Client: The target is a UPF0033 domain-containing protein from Nitrososphaerota, with this sequence: MSEPEKTLDVRGLYCPSPAMQTVVELSKMQVGQTLLVLADDPAAEDDISDLCRTRGHELVELKKNGTDLEFTIKKIK

The starting binder is a nanobody: EVQLVESGGGVVQPGGSLRLSCAASGFTISNYTMYWYRQAAGIERELIASILPDDYPVYVDSVKGRFTISRDNSENTMYLQMNSLRAEDTGLYYCAKYETIEDEEENRVRYGHLVWGQGTLVTVSS

The predicted pose of the binder on its target:
């Protein structure tokens, strides 16, 4: 049985809120689960990538289409 | 109905202290990240502090060491303790929370716009 993916839509939010809400949603998840984050603040690219590195989560994929960003993040710990 | 009411603003001398309160209704404060913003005359509102659901505080550099964010979940109220106030701290202080929309069918949480209180005025007179 696959675990459900969760989507966090923070488009329209500006630094630092996309990253902060990503931390909040990851804290509610179990290790091994995957979070899809939708954002469109250019600063979110670095902010969310940095939180994955500093918090020890895996940034599985980042898709960019103009200002639209999609982060696939796997909770590691 | 989500409502936020700030209080505790006033006039203080440089070096003084104030404690602001943000009374929340229509939602449980401990389930959300809560924010303090301020707005000085002629500039945009700026984020100064936030508190995550696990009570983890985040501050901007200009207030670190001087301001302390906290909340009392039993009173459904957030606080901002402001010490060592400076003239540059003068402004209208707002508490805020993002509107959230949960879609259980798609397992999705969407964050909308900030919901604000009316603000409380802090004046640091020299």
């Amino acid at each position: 049985m696959s675990e459900p993916e969760k989507t966090l839509d923070v488009r329209g939010l500006y630094c630092p809120s996309p990253a902060m809400q990503t931390v909040v949603e990851l804290s509610k998840m179990q290790v091994g689960q995957t979070l899809l984050v939708l954002a469109d603040d250019p600063a979110a690219e670095d902010d969310i990538s940095d939180l994955c590195r500093t918090r020890g989560h895996e940034l599985v994929e980042l898709k960019k289409n103009g200002t639209d960003l999609e982060f696939t993040i796997k909770k590691i710990k | 109905e989500v409502q936020l009411v700030e209080s505790g603003g006033g006039v203080v001398q440089p070096g003084g202290s104030l404690r602001l309160s943000c009374a929340a209704s229509g939602f449980t404060i401990s389930n959300y990240t809560m924010y303090w913003y301020r707005q000085a005359a002629g500039i945009e509102r700026e984020l100064i502090a936030s508190i995550l659901p696990d009570d983890y505080p985040v501050y901007v550099d200009s207030v670190k060491g001087r301001f302390t964010i906290s909340r009392d979940n039993s009173e459904n109220t957030m606080y901002l303790q402001m010490n060592s106030l400076r003239a540059e701290d003068t402004g209208l202080y707002y508490c805020a929370k993002y509107e959230t929309i949960e879609d259980e069918e798609e397992n999705r949480v969407r964050y909308g716009h900030l919901v604000w209180g009316q603000g409380t005025l802090v004046t640091v007179s020299s």

How does it sit?

Consultant: Its CDR3 runs along a target strand, pairing backbones with T7 and D9, while binder Y111 nestles among target L8, V10, L13 and Q21. CDR1 and CDR2 cover the target helix around M20 and V24. All the structures and effects here are computed predictions about the interface, not measurements.

Client: Call the best design so far the parent. The first round makes N107H and G112L in CDR3. N107 contacts target E5, K6 and T7, and G112 grazes target L13.

Consultant: Computed binding goes up, and both changes enter the parent. H107 keeps only the backbone bond to target T7, L112 still just grazes L13, and binder Y111 loses its hydrogen bond to target E25. These contacts don't explain the gain.

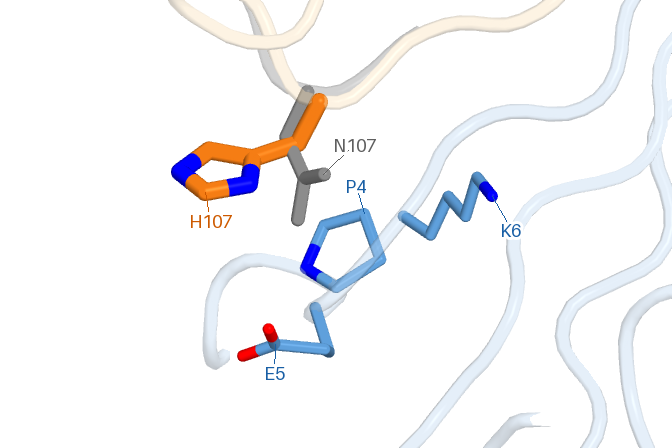
N107H near target P4, E5 and K6, with the old side chain gray, the new one orange and target residues blue. These views use one predicted model apiece and draw its polar contacts as dashes; some don't hold up in repeat predictions, and the text doesn't count them.

Client: What about Y35N with R110N? In CDR1, Y35 rests on target M20 and hydrogen-bonds to Q21; in CDR3, R110 lies against target D9.

Consultant: Predicted binding is far weaker, so the parent stays. The variant has no reliable placement on the target. Asparagine may be too short to replace either residue, but the two effects can't be separated.

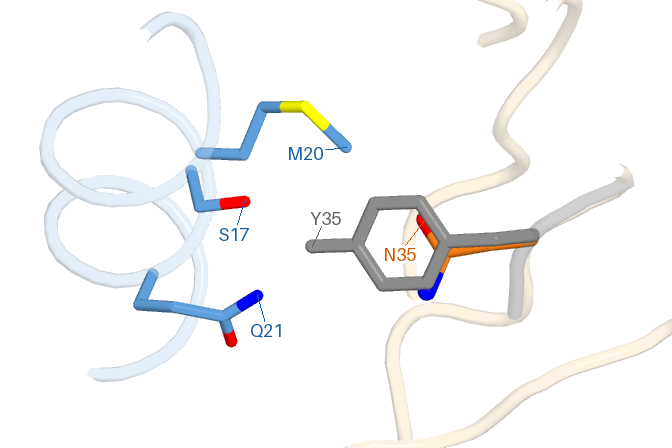
Y35N beside target S17, M20 and Q21.

Client: And T33A with Y111F? T33 in CDR1 brushes target M20, Q21 and V24. Y111 sits among target L8, V10 and L13, hydrogen-bonding to Q21 and the D9 backbone.

Consultant: Computed binding is about level, and neither change is kept. A33 brushes the same residues, and F111 retains the packing without those hydrogen bonds, suggesting that the ring matters more than its hydroxyl.

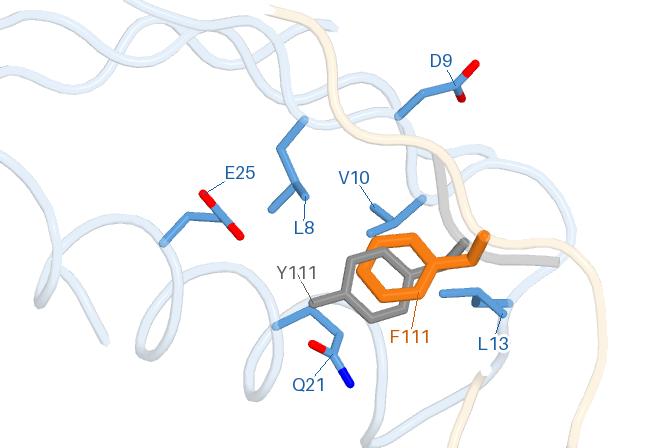
Y111F among target L8, V10, L13 and Q21.

Client: Next come P53S and D54N in CDR2, with R108G in CDR3. P53 rests on target V24, and D54 has no steady partner. R108 lies on target T7 and forms a salt bridge with D9, near the target's like-charged R11.

Consultant: The set is expected to hurt binding badly and is dropped. No dependable pose emerges. Losing the salt bridge could contribute, as could loosening the loops by removing proline and adding glycine.

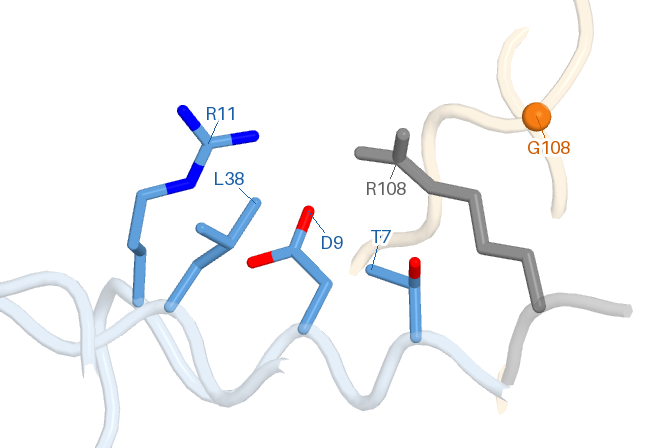
R108G laid onto the parent's pose, near target T7, D9 and R11.

Client: How about Y35V, R108Y and V109N? Y35 meets target M20 and Q21, and R108 meets target T7 and D9. V109 pairs with the target strand and lies against its K6 and L8, plus the helix's E25.

Consultant: Computed binding falls sharply, leaving the parent in place. The pose is uncertain. Putting a polar amide against target L8 may be costly, though either other change could share the blame.

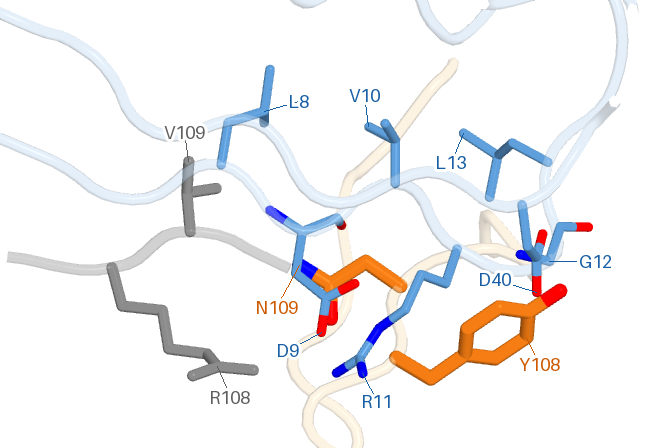
V109N and R108Y laid onto the parent's pose, near target L8, D9 and R11.

Client: What happens with L52A and Y111F? L52 in CDR2 leans on target V24, and Y111 fills the target site formed by L8, V10, L13 and Q21.

Consultant: This pair is predicted to diminish binding greatly and is set aside. With no trustworthy pose, there are no contacts to explain why. Trimming both loops together may leave too little to anchor this parent.

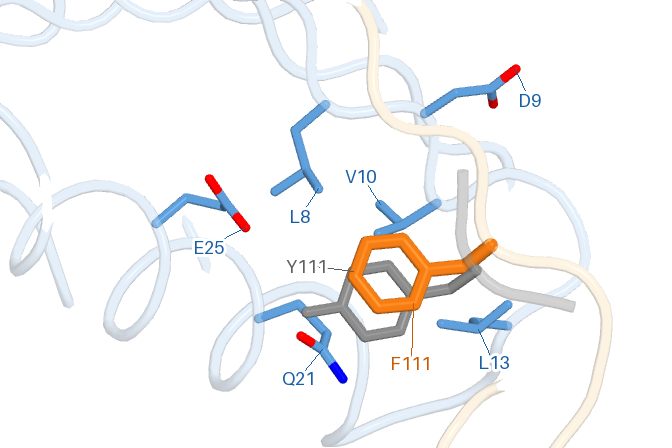
Y111F with target L8, V10, L13, Q21 and E25.

Client: And T33A, L52A and P57A together? T33 skims the target helix, L52 leans on its V24, and P57 in CDR2 has no steady target contact.

Consultant: Predicted binding is stronger, and all three carry forward. A33 now meets target M20, A52 meets target V23, and the unchanged binder Y56 settles against target M20, V23 and R55. Smaller side chains and a freer backbone may let CDR2 reseat on the helix, though no single change can take the credit.

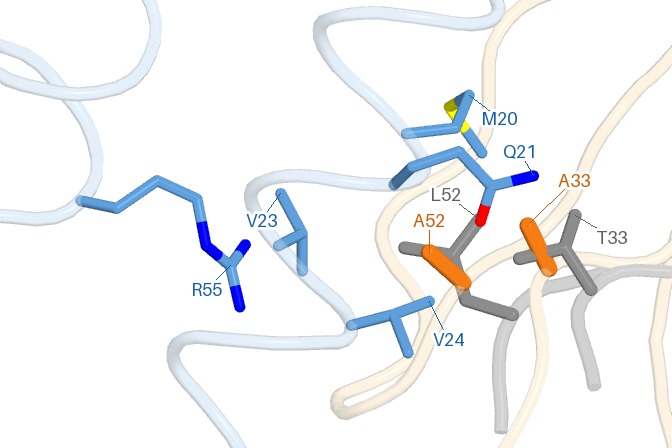
L52A and T33A beside target M20, V23, V24 and R55.

Client: What does V58I do alone? In CDR2, V58 touches target P16 and M20.

Consultant: Computed binding goes down, so valine stays. I58 touches the same residues; its extra carbon finds no new partner and may crowd a snug spot.

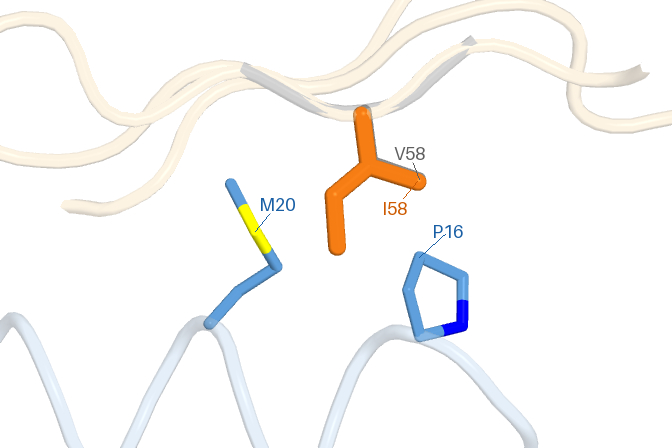
V58I next to target P16 and M20.

Client: Then N31Q with V109G? N31 in CDR1 grazes target V24 and K28. V109 contacts target K6, L8 and E25 while pairing with the strand.

Consultant: Predicted binding is much weaker, and both are discarded. The binder can't be placed with confidence. Glycine removes the packing side chain and favors strands far less than valine, which makes it the likelier cause, though it isn't tested alone.

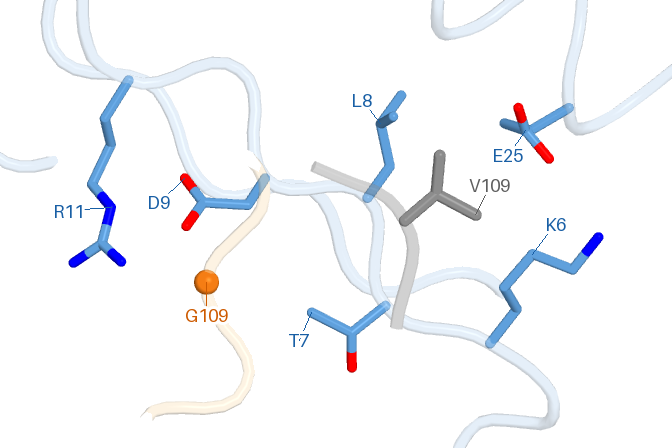
V109G laid onto the parent's pose, near target K6, T7, L8 and D9.

Client: How does Y56N fare? Y56 lies across target M20, V23 and R55.

Consultant: It brings a steep drop in computed binding, so tyrosine stays. N56 hardly reaches target R55, while binder A52 loses target V23 and binder V58 loses target P16. The broad ring seems both to cover the helix and to steady its loop.

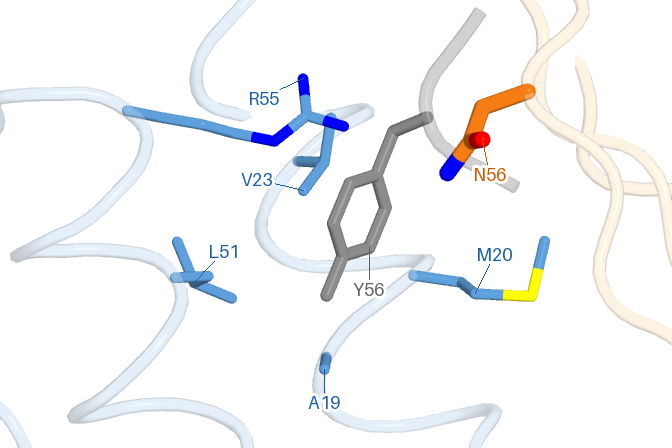
Y56N facing target M20, V23 and R55.

Client: And Y111F by itself? In this parent, Y111 contacts target L8, V10, L13 and Q21 and hydrogen-bonds to E25.

Consultant: The change is predicted to boost binding and joins the parent. F111 keeps the packing and gives up the hydrogen bond. In this largely hydrophobic site, the hydroxyl may not repay the cost of shedding water. The earlier rounds with Y111F had other accompanying changes and a different parent, so context appears to matter.

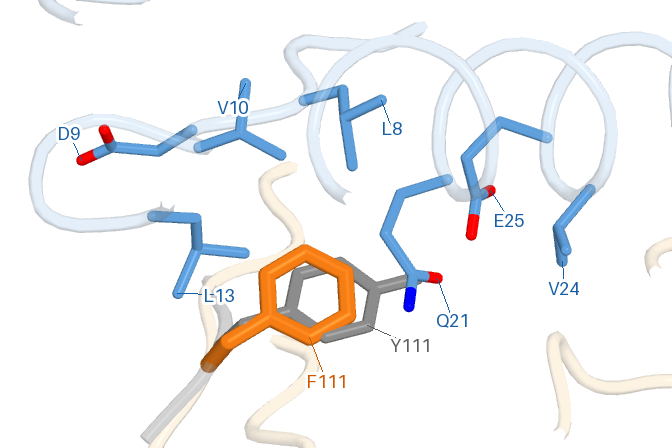
Y111F surrounded by target L8, V10, L13, Q21 and E25.

Client: What of Y32N, H107N and R108Y? Y32 in CDR1 grazes target V24, H107 pairs with target T7, and R108 makes the salt bridge to target D9.

Consultant: Predicted binding hardly moves, and the parent is retained. N32 and N107 keep the old contacts. Y108 lies on target T7 and hydrogen-bonds to D9, while binder E102 gains a salt bridge to target K28 but nears the negative E25. Gains and losses may cancel.

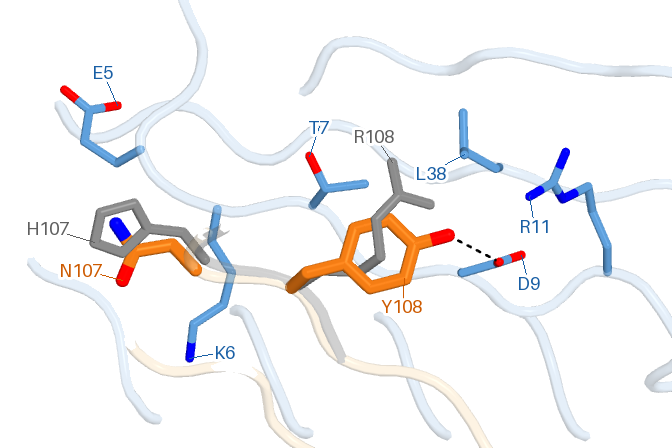
R108Y and H107N along target K6, T7, D9 and R11.

Client: Suppose CDR2 takes S50Y and Y56M. S50 sits against target M20, and Y56 covers target M20, V23 and R55.

Consultant: Computed binding goes far down, and neither is adopted. No convincing pose is found. Tyrosine may not fit where serine did, and methionine may be a poor substitute for the flat ring.

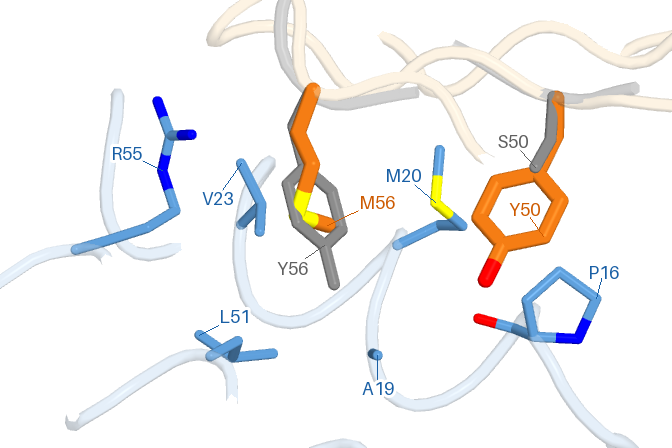
Y56M and S50Y laid onto the parent's pose, near target P16, M20, V23 and R55.

Client: And Y56M with H107K and R108D? Y56 covers that same patch, H107 pairs with target T7, and R108 contacts target T7 and D9.

Consultant: These are expected to hurt binding severely, so the parent holds. M56 and K107 keep their predecessors' partners, but D108 loses the salt bridge and puts a negative charge near target D9. Binder P53 and V58 also lose helix contacts. Repulsion, a poorer CDR2 fit or both could be responsible.

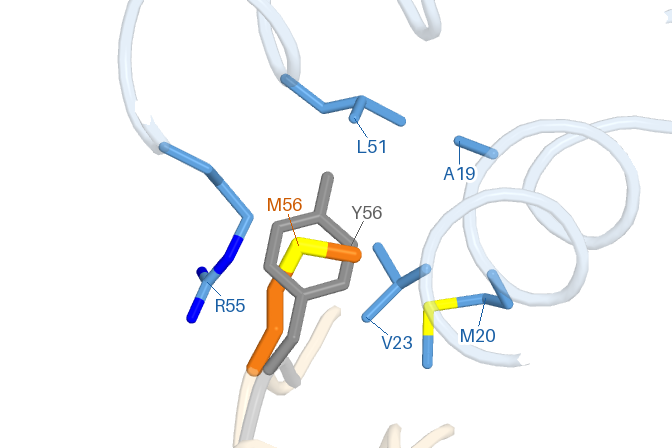
Y56M against target M20, V23 and R55.

Client: What about A52L, restoring the starting leucine? A52 rests on target V23.

Consultant: Predicted binding is far weaker, so alanine remains. L52 reaches target M20 as well as V23, but binder S50, P53 and Y56 lose contact with target M20, S27 and V23, respectively. The extra bulk probably props the loop off the helix.

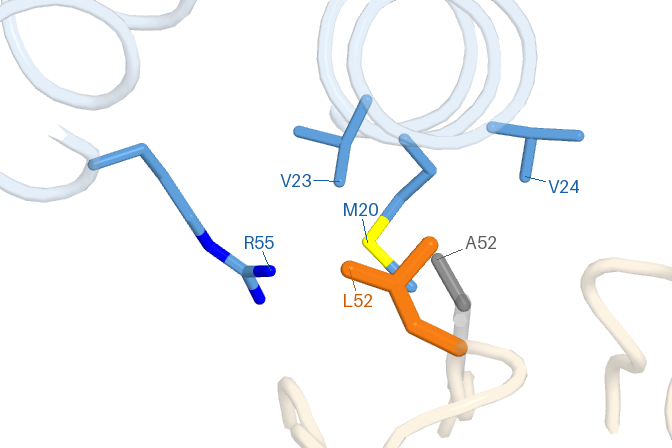
A52L near target M20, V23, V24 and R55.

Client: Now Y35R, I51M and F111Y. Y35 hydrogen-bonds to target S17 and Q21, I51 in CDR2 skims target M20, and F111 occupies the hydrophobic site.

Consultant: Computed binding drops a long way, and none is kept. R35 bonds only to target S17, M51 still skims M20, and Y111 adds a bond to target Q21. Binder D54 trades its salt bridge with target R55 for a backbone hydrogen bond. The restored hydroxyl probably costs something, as may a charge replacing the ring at 35.

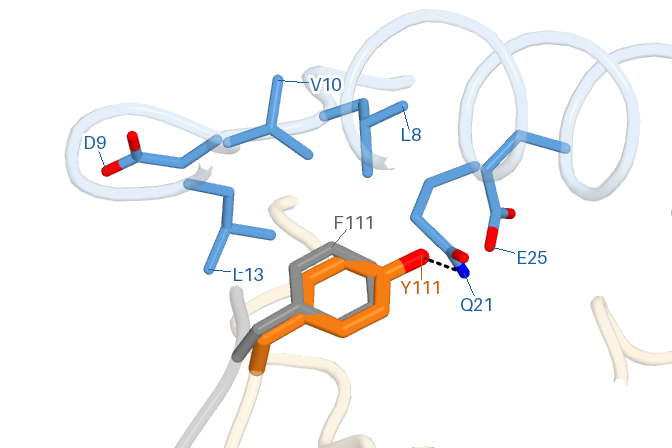
F111Y amid target L8, V10, L13 and Q21.

Client: And A33H alone? A33 lightly touches target M20, Q21 and V24.

Consultant: It is predicted to diminish binding heavily, so alanine stays. The variant lacks a reliable pose. Threonine and alanine are both accommodated here, which suggests that a ring is too large this close to the helix.

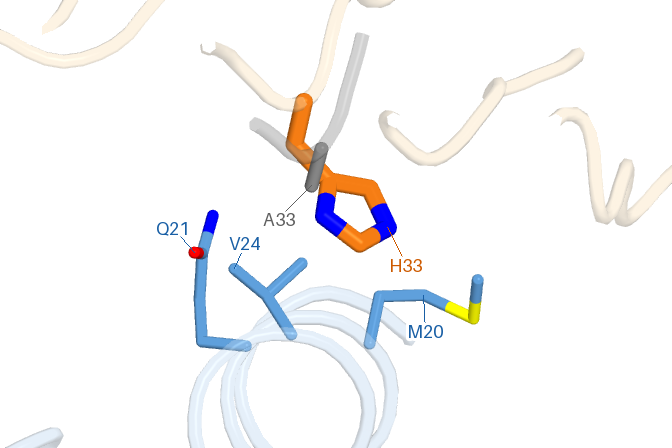
A33H beside target M20, Q21 and V24.

Client: How about Y32H with L112G? Y32 grazes target V24, and L112 now has no steady target contact.

Consultant: Together they are expected to help binding, and both are kept. H32 still grazes target V24 and G112 has no steady partner, while binder Y35 loses its bond to target Q21 and binder V58 loses target M20. The contacts leave this gain unexplained.

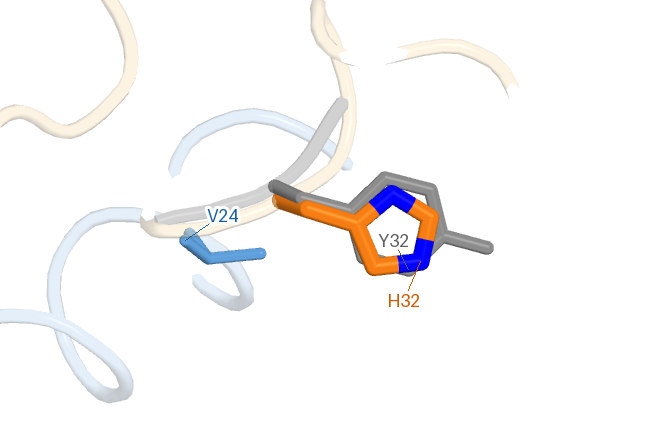
Y32H next to target V24.

Client: Which design is best overall?

Consultant: The one from that round: EVQLVESGGGVVQPGGSLRLSCAASGFTISNHAMYWYRQAAGIERELIASIAPDDYAVYVDSVKGRFTISRDNSENTMYLQMNSLRAEDTGLYYCAKYETIEDEEEHRVRFGHLVWGQGTLVTVSS

It carries Y32H, T33A, L52A, P57A, N107H and Y111F, with position 112 back to glycine. Its predicted binding is far stronger than the starting design's, and its interface is modelled with confidence.

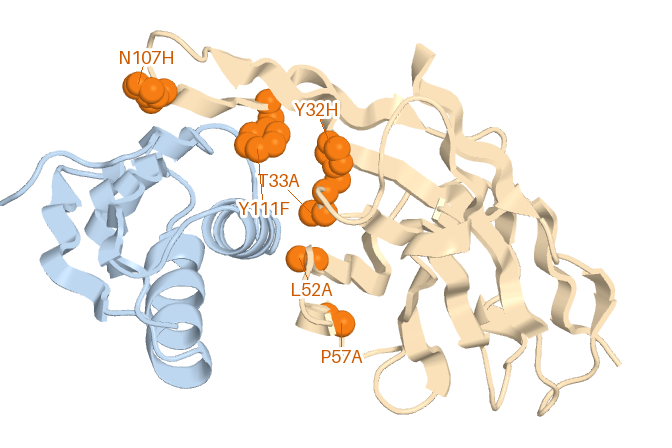
The whole final complex, with the target pale blue, the binder pale orange and side chains that differ from the start as orange spheres.

Client: So what does this target want from a binder?

Consultant: The predictions favor a hold on both strand and helix. Along the strand, they favor CDR3 backbone pairing with target T7 and D9, valine at binder 109, and phenylalanine at 111 against target L8, V10 and L13. Binder 108 can engage target D9 through arginine, and tyrosine appears tolerable.

On the helix, they favor binder Y56 spread over target M20, V23 and R55, with alanines at binder 33 and 52 leaving room and valine at 58. Binder Y35, S50, P53 and D54 also contact the target and seem worth keeping, though none is changed alone.

They argue against extra bulk at binder 33, 52 or 58 and a short polar residue at 56. Less certainly, because the evidence comes from combined changes, they also disfavor glycine or aspartate at 108 and glycine or asparagine at 109.